# A helical minibinder against the sheet of a DUF4286 protein

The surface in question is a stretch of β-sheet, with its flanking loops, on a bacterial DUF4286 family protein. The strands expose phenylalanine, methionine and threonine side chains, and the loops add several acidic ones. An 88-residue minibinder covers this face with its first and fourth helices. All structures and outcomes here are computed predictions, and none comes from an assay.

Target: MIINTTFHVAYEVEPDFKKWILNTYIPYANVDCGLSDPLFMRILADMEGGTGYAVQLKSASVEATEQWLECQQPVKLAEMSSIWADKVMYFTTIMEEVAP

Starting binder: SKKERLLRFMFDYMKQIAEEIKEEDEEIYEEIKRKLEKAKENYTSNFDKVLEILDELEEMEDKMEDSSSVQEFIANVKEAKKVVKKED

Here is the predicted structure of the unmutated complex.
């Protein structure tokens, strides 16, 4: 299963946000939570008031996905919100790979 | 409001995904574009109309290719519907 979290990041916090994603969020998801194949991508379309980013993670099961969404991701999103408040907004979508 | 700002962001992102769908089916792309423009006209004043438009977009899946771009687009439509329905 693919877990895609999309962020809108105000310009003034963008450098610190990128460091946090690379040094804290992705290592937590990958090393501590066992999610695999992290991708960190900048969204190229013009956005109002900031820059769009996406972090995509692979999950081995529905159970692992539910654990991430319900128990694990909220810990880091709360940390993010305590630092940047609504200067970083986000939403998460769940997808399955489509067989060739 | 925060809800409106989030919805604006989600519509902008859906528009970018729709550009990938254009490569698959230009006629479907043009219909998506028209519906997203109507949603952007209504998201500050008429959430019932926005929800109706999002339902229509979700129903279009039956006419779309089975691709990663279409799957991502529809997943975002479903998530936007949850945001519209969420009480402040």
């Amino acid at each position: 299963m693919i877990i895609n979290t999309t962020f809108h990041v105000a310009y003034e916090v963008e450098p610190d946000f990128k460091k946090w994603i690379l040094n804290t969020y992705i290592p937590y998801a990958n090393v501590d939570c066992g999610l695999s194949d992290p991708l960190f991508m900048r969204i190229l379309a013009d956005m109002e008031g900031g820059t769009g980013y996406a972090v995509q993670l692979k999950s081995a099961s529905v159970e692992a996905t539910e654990q991430w969404l319900e128990c694990q991701q909220p810990v880091k999103l709360a940390e993010m919100s305590s630092i940047w408040a609504d200067k970083v907004m986000y939403f998460t979508t769940i997808m399955e790979e489509v067989a060739p | 409001s925060k809800k409106e700002r989030l919805l604006r962001f989600m519509f902008d992102y859906m528009k970018q995904i729709a550009e990938e769908i254009k490569e698959e089916d230009e006629e479907i792309y043009e219909e998506i574009k028209r519906k997203l423009e109507k949603a952007k006209e209504n998201y500050t004043s008429n959430f019932d109309k926005v929800l109706e438009i999002l339902d229509e977009l979700e129903e279009m899946e039956d006419k779309m290719e089975d691709s990663s771009s279409v799957q991502e687009f529809i997943a975002n439509v479903k998530e936007a519907k949850k945001v519209v329905k969420k009480e402040d």

Each trial mutates the binder and compares the result with the baseline, the best design up to that point.

## Trial 1

Arg5→Lys/Leu6→Ile/Tyr13→Leu/Gln71→Asn touches both helices. Arg5 forms a salt bridge with target Asp86, Leu6 grazes the sheet, and Tyr13 rests against target Thr6, Ile43, Met47 and Phe91. Gln71 lies on target Met95 and hydrogen-bonds to the Glu96 backbone.

The variant underperforms in silico and cannot be placed reliably on the target. Similar chemistry need not mean similar reach or shape, though no single mutation can be blamed.

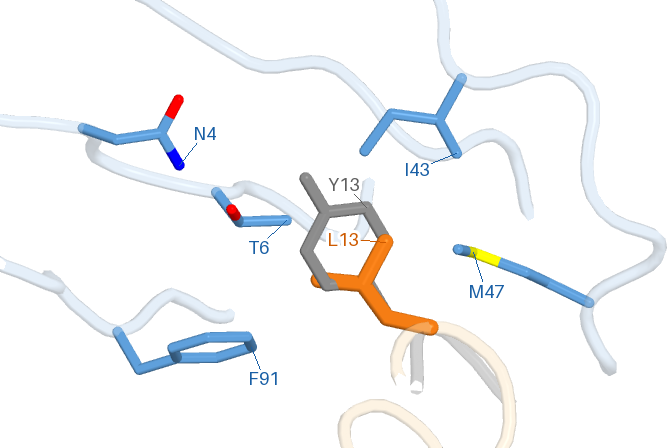
Tyr13→Leu is shown with target Asn4, Thr6, Ile43, Met47 and Phe91, the old side chain in gray, the new in orange and the target's residues in blue. In every panel, a dashed line is a polar contact in that particular model; some don't hold up in repeat predictions, and the text doesn't count them.

## Trial 2

In Leu6→Arg/Arg8→Tyr/Phe9→Met/Ala75→Ser, Leu6 is again the light contact, Arg8 pairs with target Glu48, and Ala75 meets target Thr93. Phe9 spans the target's Thr6, Phe7, His8, Met47 and Phe91.

This set underperforms the baseline, and its position on the target is uncertain. Removing a central ring while adding charge beside a hydrophobic patch is one plausible cause.

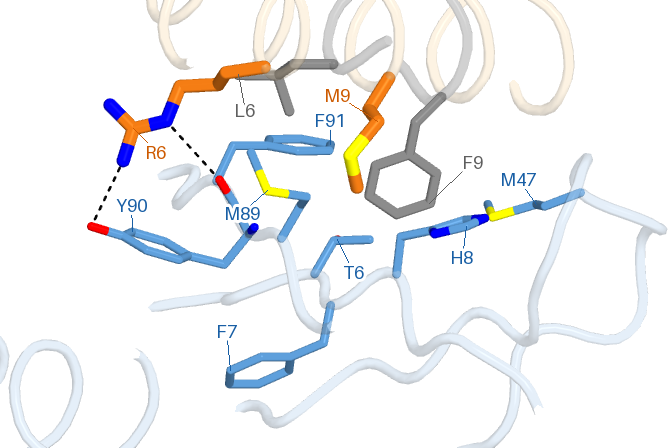
Phe9→Met and Leu6→Arg appear with target Thr6, Phe7, His8, Met47, Met89, Tyr90 and Phe91.

## Trial 3

Glu72→Asp/Asn76→Thr changes consecutive turns of helix 4. Glu72 leans on target Met95, while Asn76 only brushes target Phe91 and Thr93.

The pair outperforms the starting design by a wide margin in silico and becomes the baseline. Asp72 keeps the Met95 contact and hydrogen-bonds to target Thr93, and Thr76 settles against Phe91, which binder Glu79 leaves. Binder Tyr13 also gains a hydrogen bond to target Asn4. The binder seems better seated overall, but the credit cannot be divided.

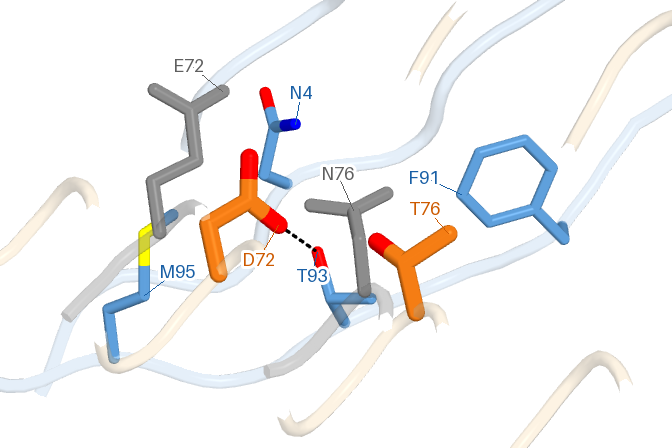
Glu72→Asp and Asn76→Thr are drawn beside target Asn4, Phe91, Thr93 and Met95.

## Trial 4

Next comes Leu6→Ala/Gln71→Asp/Ala75→Leu/Glu79→Lys. On the target, Leu6 now contacts Met89, Gln71 holds Met95 and Glu96, Ala75 sits against Thr93, and Glu79 skims Thr92 and Thr93.

The design underperforms severely, with no dependable model of the complex. Leucine may crowd the space that alanine occupied, and Asp71 brings negative charge toward an acidic loop, but both explanations are conjecture.

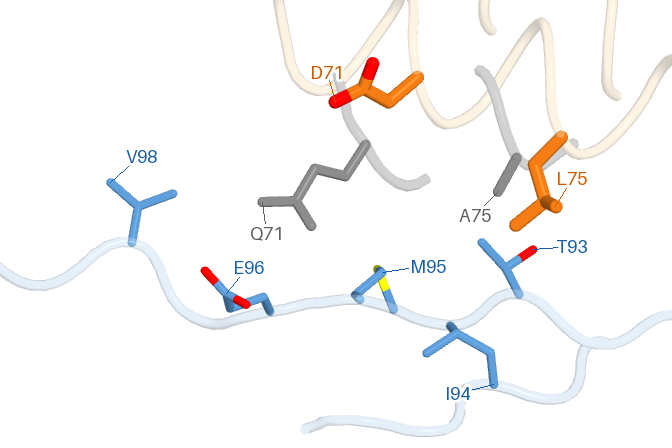
The view shows Gln71→Asp and Ala75→Leu with target Thr93, Ile94, Met95, Glu96 and Val98.

## Trial 5

Leu6→Trp/Asp66→Ile/Ser68→Arg/Gln71→Arg introduces larger side chains. Leu6 touches target Met89, and Asp66, in a loop, grazes target Val98. Ser68 and Gln71 both hydrogen-bond to the target's Glu96 backbone, with Gln71 also covering Met95.

In silico, the combination heavily underperforms. Trp6 adds target Tyr90, and Ile66 and Arg71 reach Val98, while Arg68 merely brushes Met95. The bonds to Glu96 vanish, as do those from binder Tyr13 to target Asn4 and binder Asp72 to target Thr93. The extra packing apparently cannot make up for them.

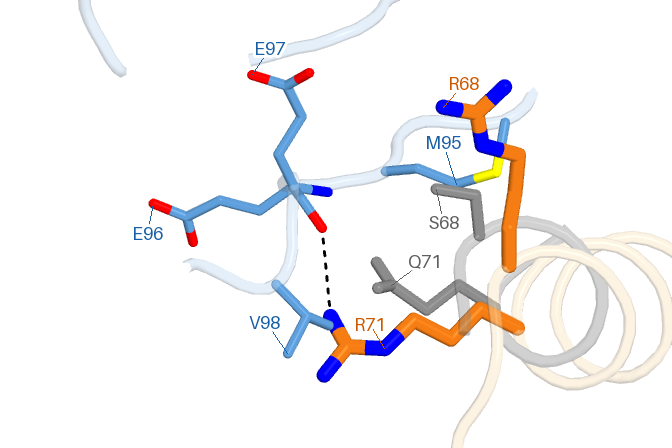
Gln71→Arg and Ser68→Arg are shown near target Met95, Glu96, Glu97 and Val98.

## Trial 6

Asp12→Leu is a single mutation in helix 1, where the aspartate lies against target Met47.

Leucine outperforms aspartate in silico and is carried forward. It contacts both Met47 and Glu48 of the target. A nonpolar side chain probably suits the methionine better, and it removes a negative charge from beside a loop bearing Asp46 and Glu48.

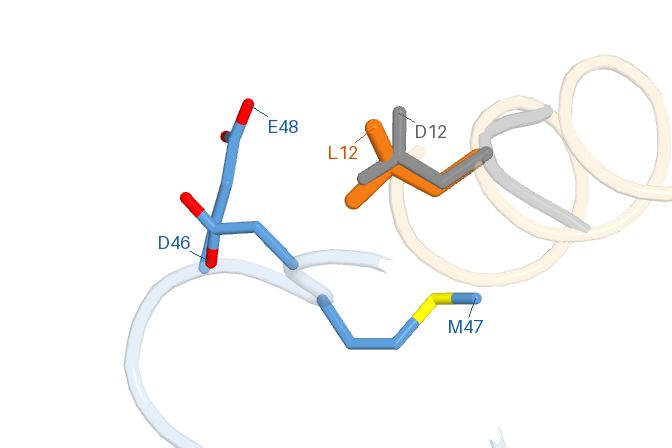
Asp12→Leu faces target Asp46, Met47 and Glu48.

## Trial 7

Phe9→Met/Gln71→Ala replaces the ring lying between target Thr6, Phe7, His8, Met47 and Phe91, along with the glutamine bridging target Met95 and Glu96.

The result is a variant that greatly underperforms. Met9 trades target Met47 for Met89 and Tyr90, and Ala71 hardly reaches the target. The hydrogen bonds from binder Tyr13 and Asp72 disappear too, suggesting a shift across the interface that either mutation could cause.

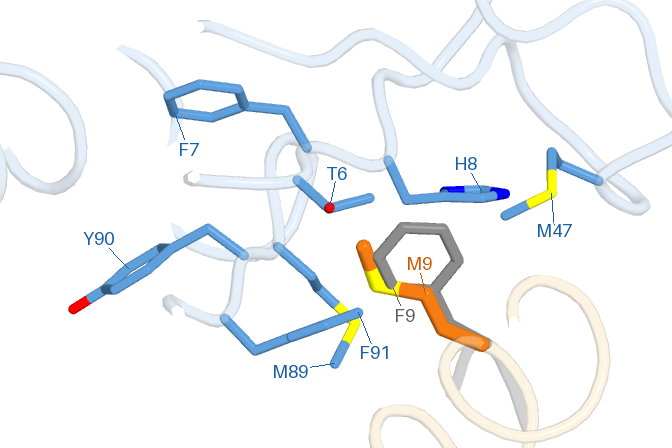
Phe9→Met is drawn among target Thr6, Phe7, His8, Met47, Met89, Tyr90 and Phe91.

## Trial 8

Tyr13→Trp/Asp72→Trp places an indole on each helix. Tyr13 bonds to target Asn4 and lies against Thr6, Ile43 and Phe91, while Asp72 bonds to target Thr93 and touches Met95.

This design underperforms by a large margin. Trp13 keeps the nonpolar contacts but loses the Asn4 bond, and Trp72 retains its partners and adds contact with Asn4. The missing hydroxyl or the added bulk may matter, but the contacts hardly explain so large a drop.

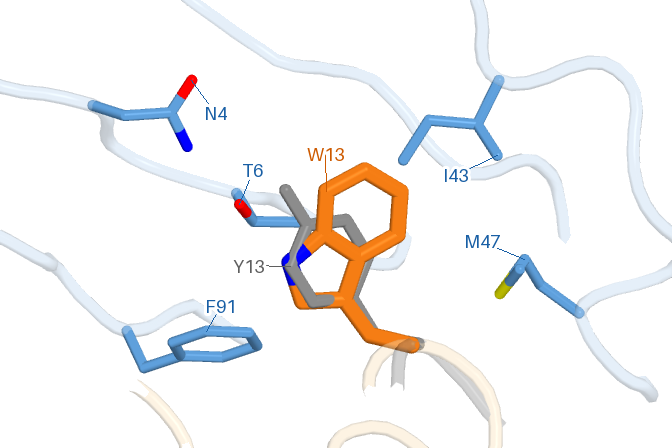
Tyr13→Trp appears with target Asn4, Thr6, Ile43, Met47 and Phe91.

## Trial 9

The mutations are Lys2→Arg/Phe9→Met/Met10→Val/Asp72→Asn. Lys2 rests on target Asp86, Phe9 and Met10 share target Phe91, and Asp72 engages target Thr93 and Met95.

Together they markedly underperform the baseline, and the binding mode is unresolved. Shrinking both Phe9 and Met10 could leave Phe91 poorly covered. Every variant carrying Met9 has lost ground, though always alongside other mutations.

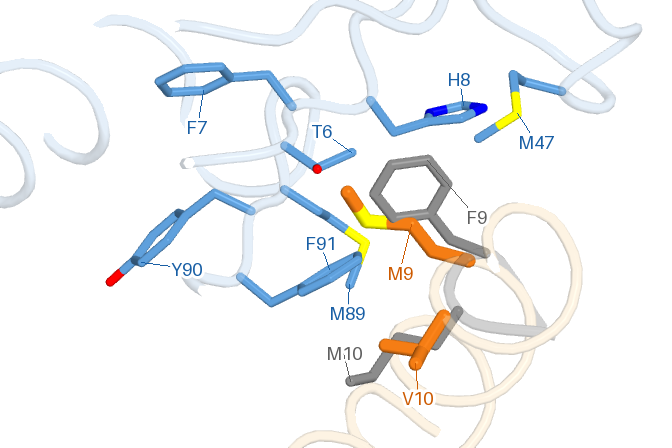
Phe9→Met and Met10→Val are shown with target Thr6, Phe7, His8, Met47, Met89, Tyr90 and Phe91.

## Trial 10

Leu12→Arg/Ser68→Phe alters the leucine against target Met47 and Glu48 and a serine that now only skirts target Met95, Glu96 and Val98.

The pair underperforms in silico. Yet Arg12 forms salt bridges with target Asp46 and Glu48 and bonds to the Asp46 backbone, while Phe68 meets target Ile2 and Met95. The contacts alone do not explain the loss. Exposed salt bridges may repay little of the cost of shedding water, or the new ring may be responsible.

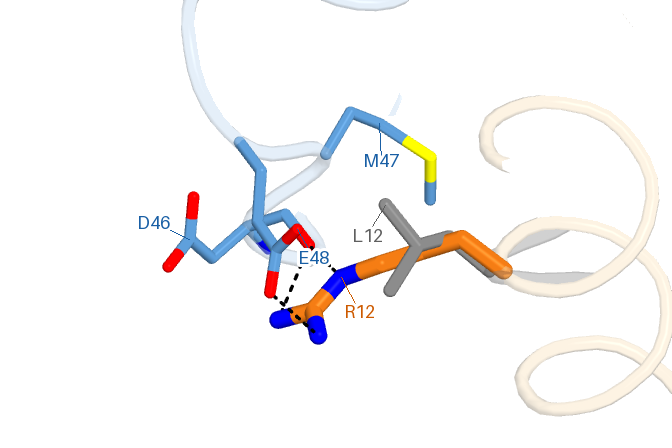
Leu12→Arg is drawn beside target Asp46, Met47 and Glu48.

## Trial 11

Lys2→Leu/Leu6→Met/Gln16→Val/Met60→Leu mostly concerns helix 1. Lys2 touches target Asp86, Leu6 target Met89 and Gln16 target Ala45, whereas Met60, in helix 3, makes no lasting contact.

This variant outperforms the baseline in silico and replaces it. On the target, Leu2 moves to Met89, Met6 spans Met89 and Phe91, and Val16 finds Ile43. Binder Phe9 also gains Met89, and Leu60 stays off the interface. Broader hydrophobic coverage is the likely benefit, though it belongs to the set as a whole.

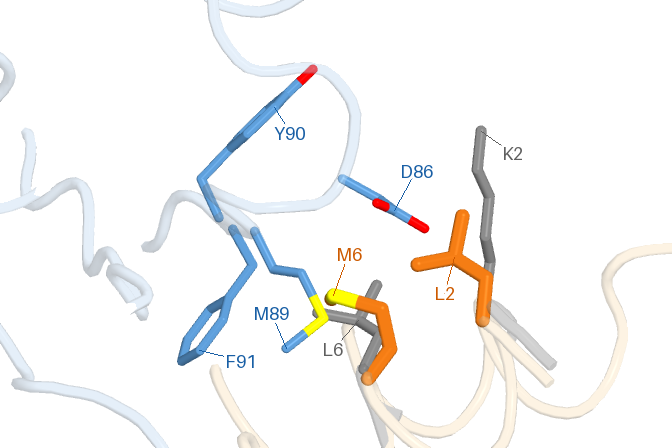
Leu6→Met and Lys2→Leu appear with target Asp86, Met89, Tyr90 and Phe91.

## Trial 12

Asp48→Pro/Ser68→Pro introduces prolines in helices 3 and 4. Binder Asp48 has no persistent partner on the target, and Ser68 glances off the target's Met95 to Val98 segment.

The variant performs on a par with the baseline, which is retained. Pro48 remains out of contact, and Pro68 touches target Val98. Both probably lie near the starts of their helices, where proline is most easily accommodated.

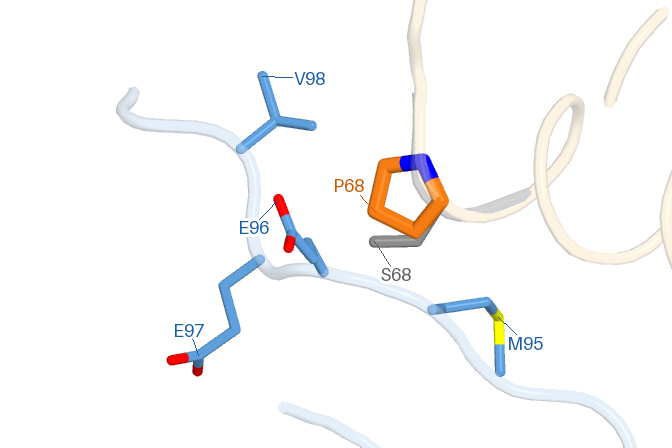
Ser68→Pro is shown near target Met95, Glu96, Glu97 and Val98.

## Trial 13

Gln71→Arg now comes alone. The glutamine lies across target Met95 while hydrogen-bonding to the Glu96 backbone.

Arginine underperforms it drastically in silico. The backbone bond survives, but the side chain leaves Met95 for target Val98. The hydrogen bond by itself therefore seems insufficient, and glutamine's length may be what lets it bond and pack at once.

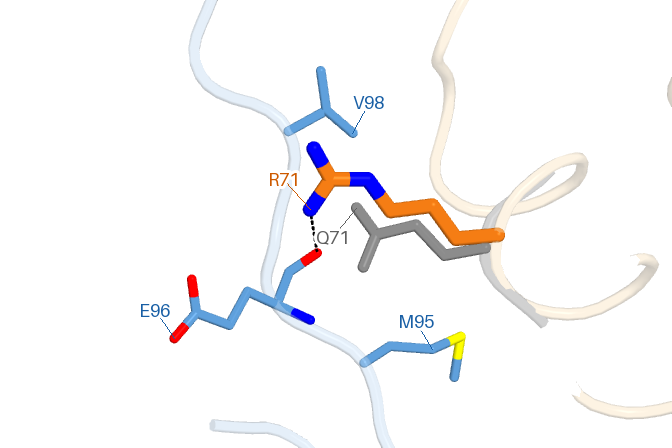
Gln71→Arg is drawn with target Met95, Glu96 and Val98.

## Trial 14

Arg8→Phe/Gln71→Leu makes two polar positions hydrophobic. Arg8 forms a salt bridge with target Glu48, and Gln71 has its usual target partners, Met95 and Glu96.

Here the design strongly underperforms. Phe8 touches Glu48 without pairing with its charge, and Leu71 keeps Met95 but cannot hydrogen-bond through its side chain. Packing alone seems a poor substitute, although the two losses cannot be separated.

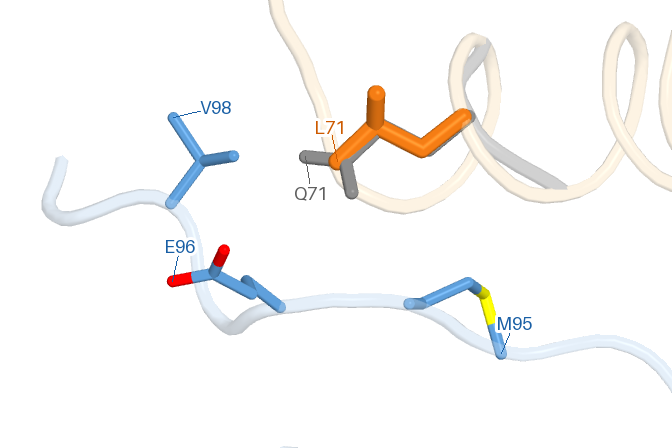
Gln71→Leu appears beside target Met95, Glu96 and Val98.

## Trial 15

Lys15→Asn/Asp72→Glu changes a lysine with no stable target contact and restores the original residue at position 72, where aspartate bonds to target Thr93 and touches Met95.

The design neither outperforms nor underperforms appreciably, so the baseline stands. Asn15 stays clear of the target, while Glu72 keeps both partners and adds a bond to target Asn4. Either acid appears workable here, hinting that Thr76 contributed to the gain in trial 3.

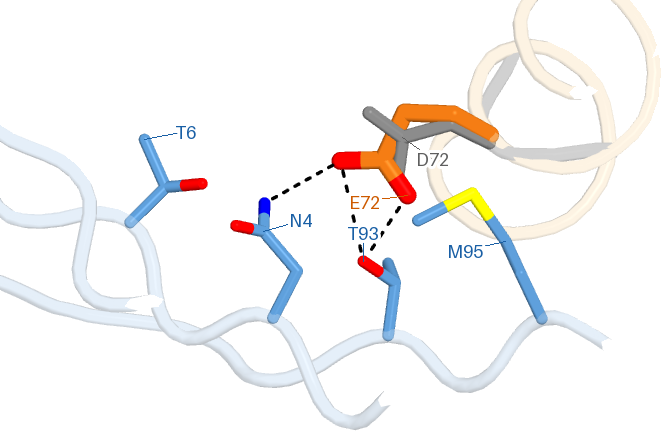
Asp72→Glu is shown with target Asn4, Thr6, Thr93 and Met95.

## Trial 16

Tyr13→Asn/Gln71→Val shortens two side chains that both pack and hydrogen-bond. Tyr13 engages target Asn4, Thr6, Ile43 and Phe91, and Gln71 engages target Met95 and Glu96.

The pair substantially underperforms in silico. Asn13 retains only Phe91 and Val71 only Met95, and binder Asp72 loses its bond to target Thr93. Neither replacement seems able to do both of its predecessor's jobs.

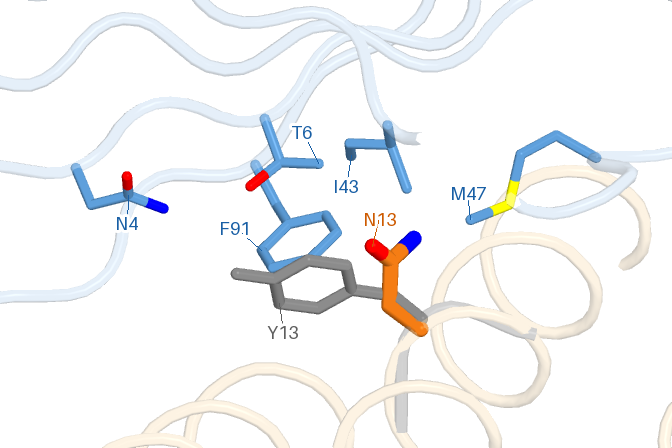
Tyr13→Asn is drawn among target Asn4, Thr6, Ile43, Met47 and Phe91.

## What this target wants from a binder

The best design comes from trial 11 and carries Lys2→Leu/Leu6→Met/Asp12→Leu/Gln16→Val/Met60→Leu/Glu72→Asp/Asn76→Thr. It far outperforms the start in silico, with a confidently predicted interface.

Final binder: SLKERMLRFMFLYMKVIAEEIKEEDEEIYEEIKRKLEKAKENYTSNFDKVLEILDELEELEDKMEDSSSVQDFIATVKEAKKVVKKED

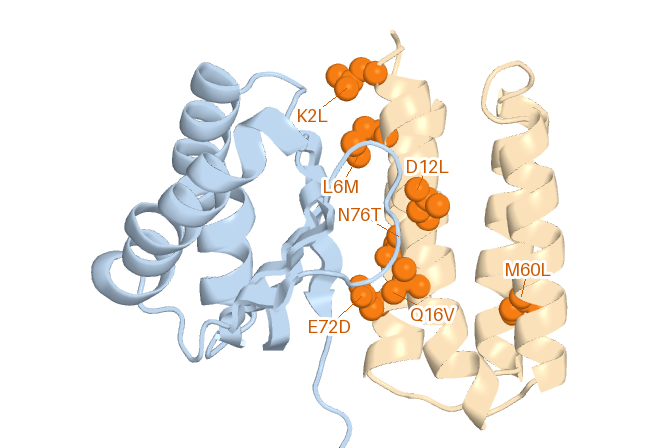
The final complex shows the target in pale blue, the binder in pale orange and the side chains that differ from the start as orange spheres.

The predictions favor a hydrophobic face on helix 1. Binder Leu2, Met6, Phe9 and Met10 cover target Met89 and Phe91, while Leu12 meets target Met47 and Val16 meets target Ile43. Tyr13 supplies both a ring for packing and a hydroxyl for target Asn4. At the rim, binder Arg5 pairs with target Asp86, and binder Arg8 and Lys40 with target Glu48.

On helix 4, they favor Gln71, which combines packing against target Met95 with a bond to the Glu96 backbone. They also favor an acid at 72 and the small Ala75 against target Thr93, with Thr76 against target Phe91.

The clearest things to avoid, in these predictions, are aspartate at binder position 12 and arginine at 71. Every other replacement of Gln71, Phe9 or Tyr13 also accompanies a loss, though never in isolation. Added bulk or extra salt bridges do not guarantee better predicted binding, especially when the existing fit is disturbed.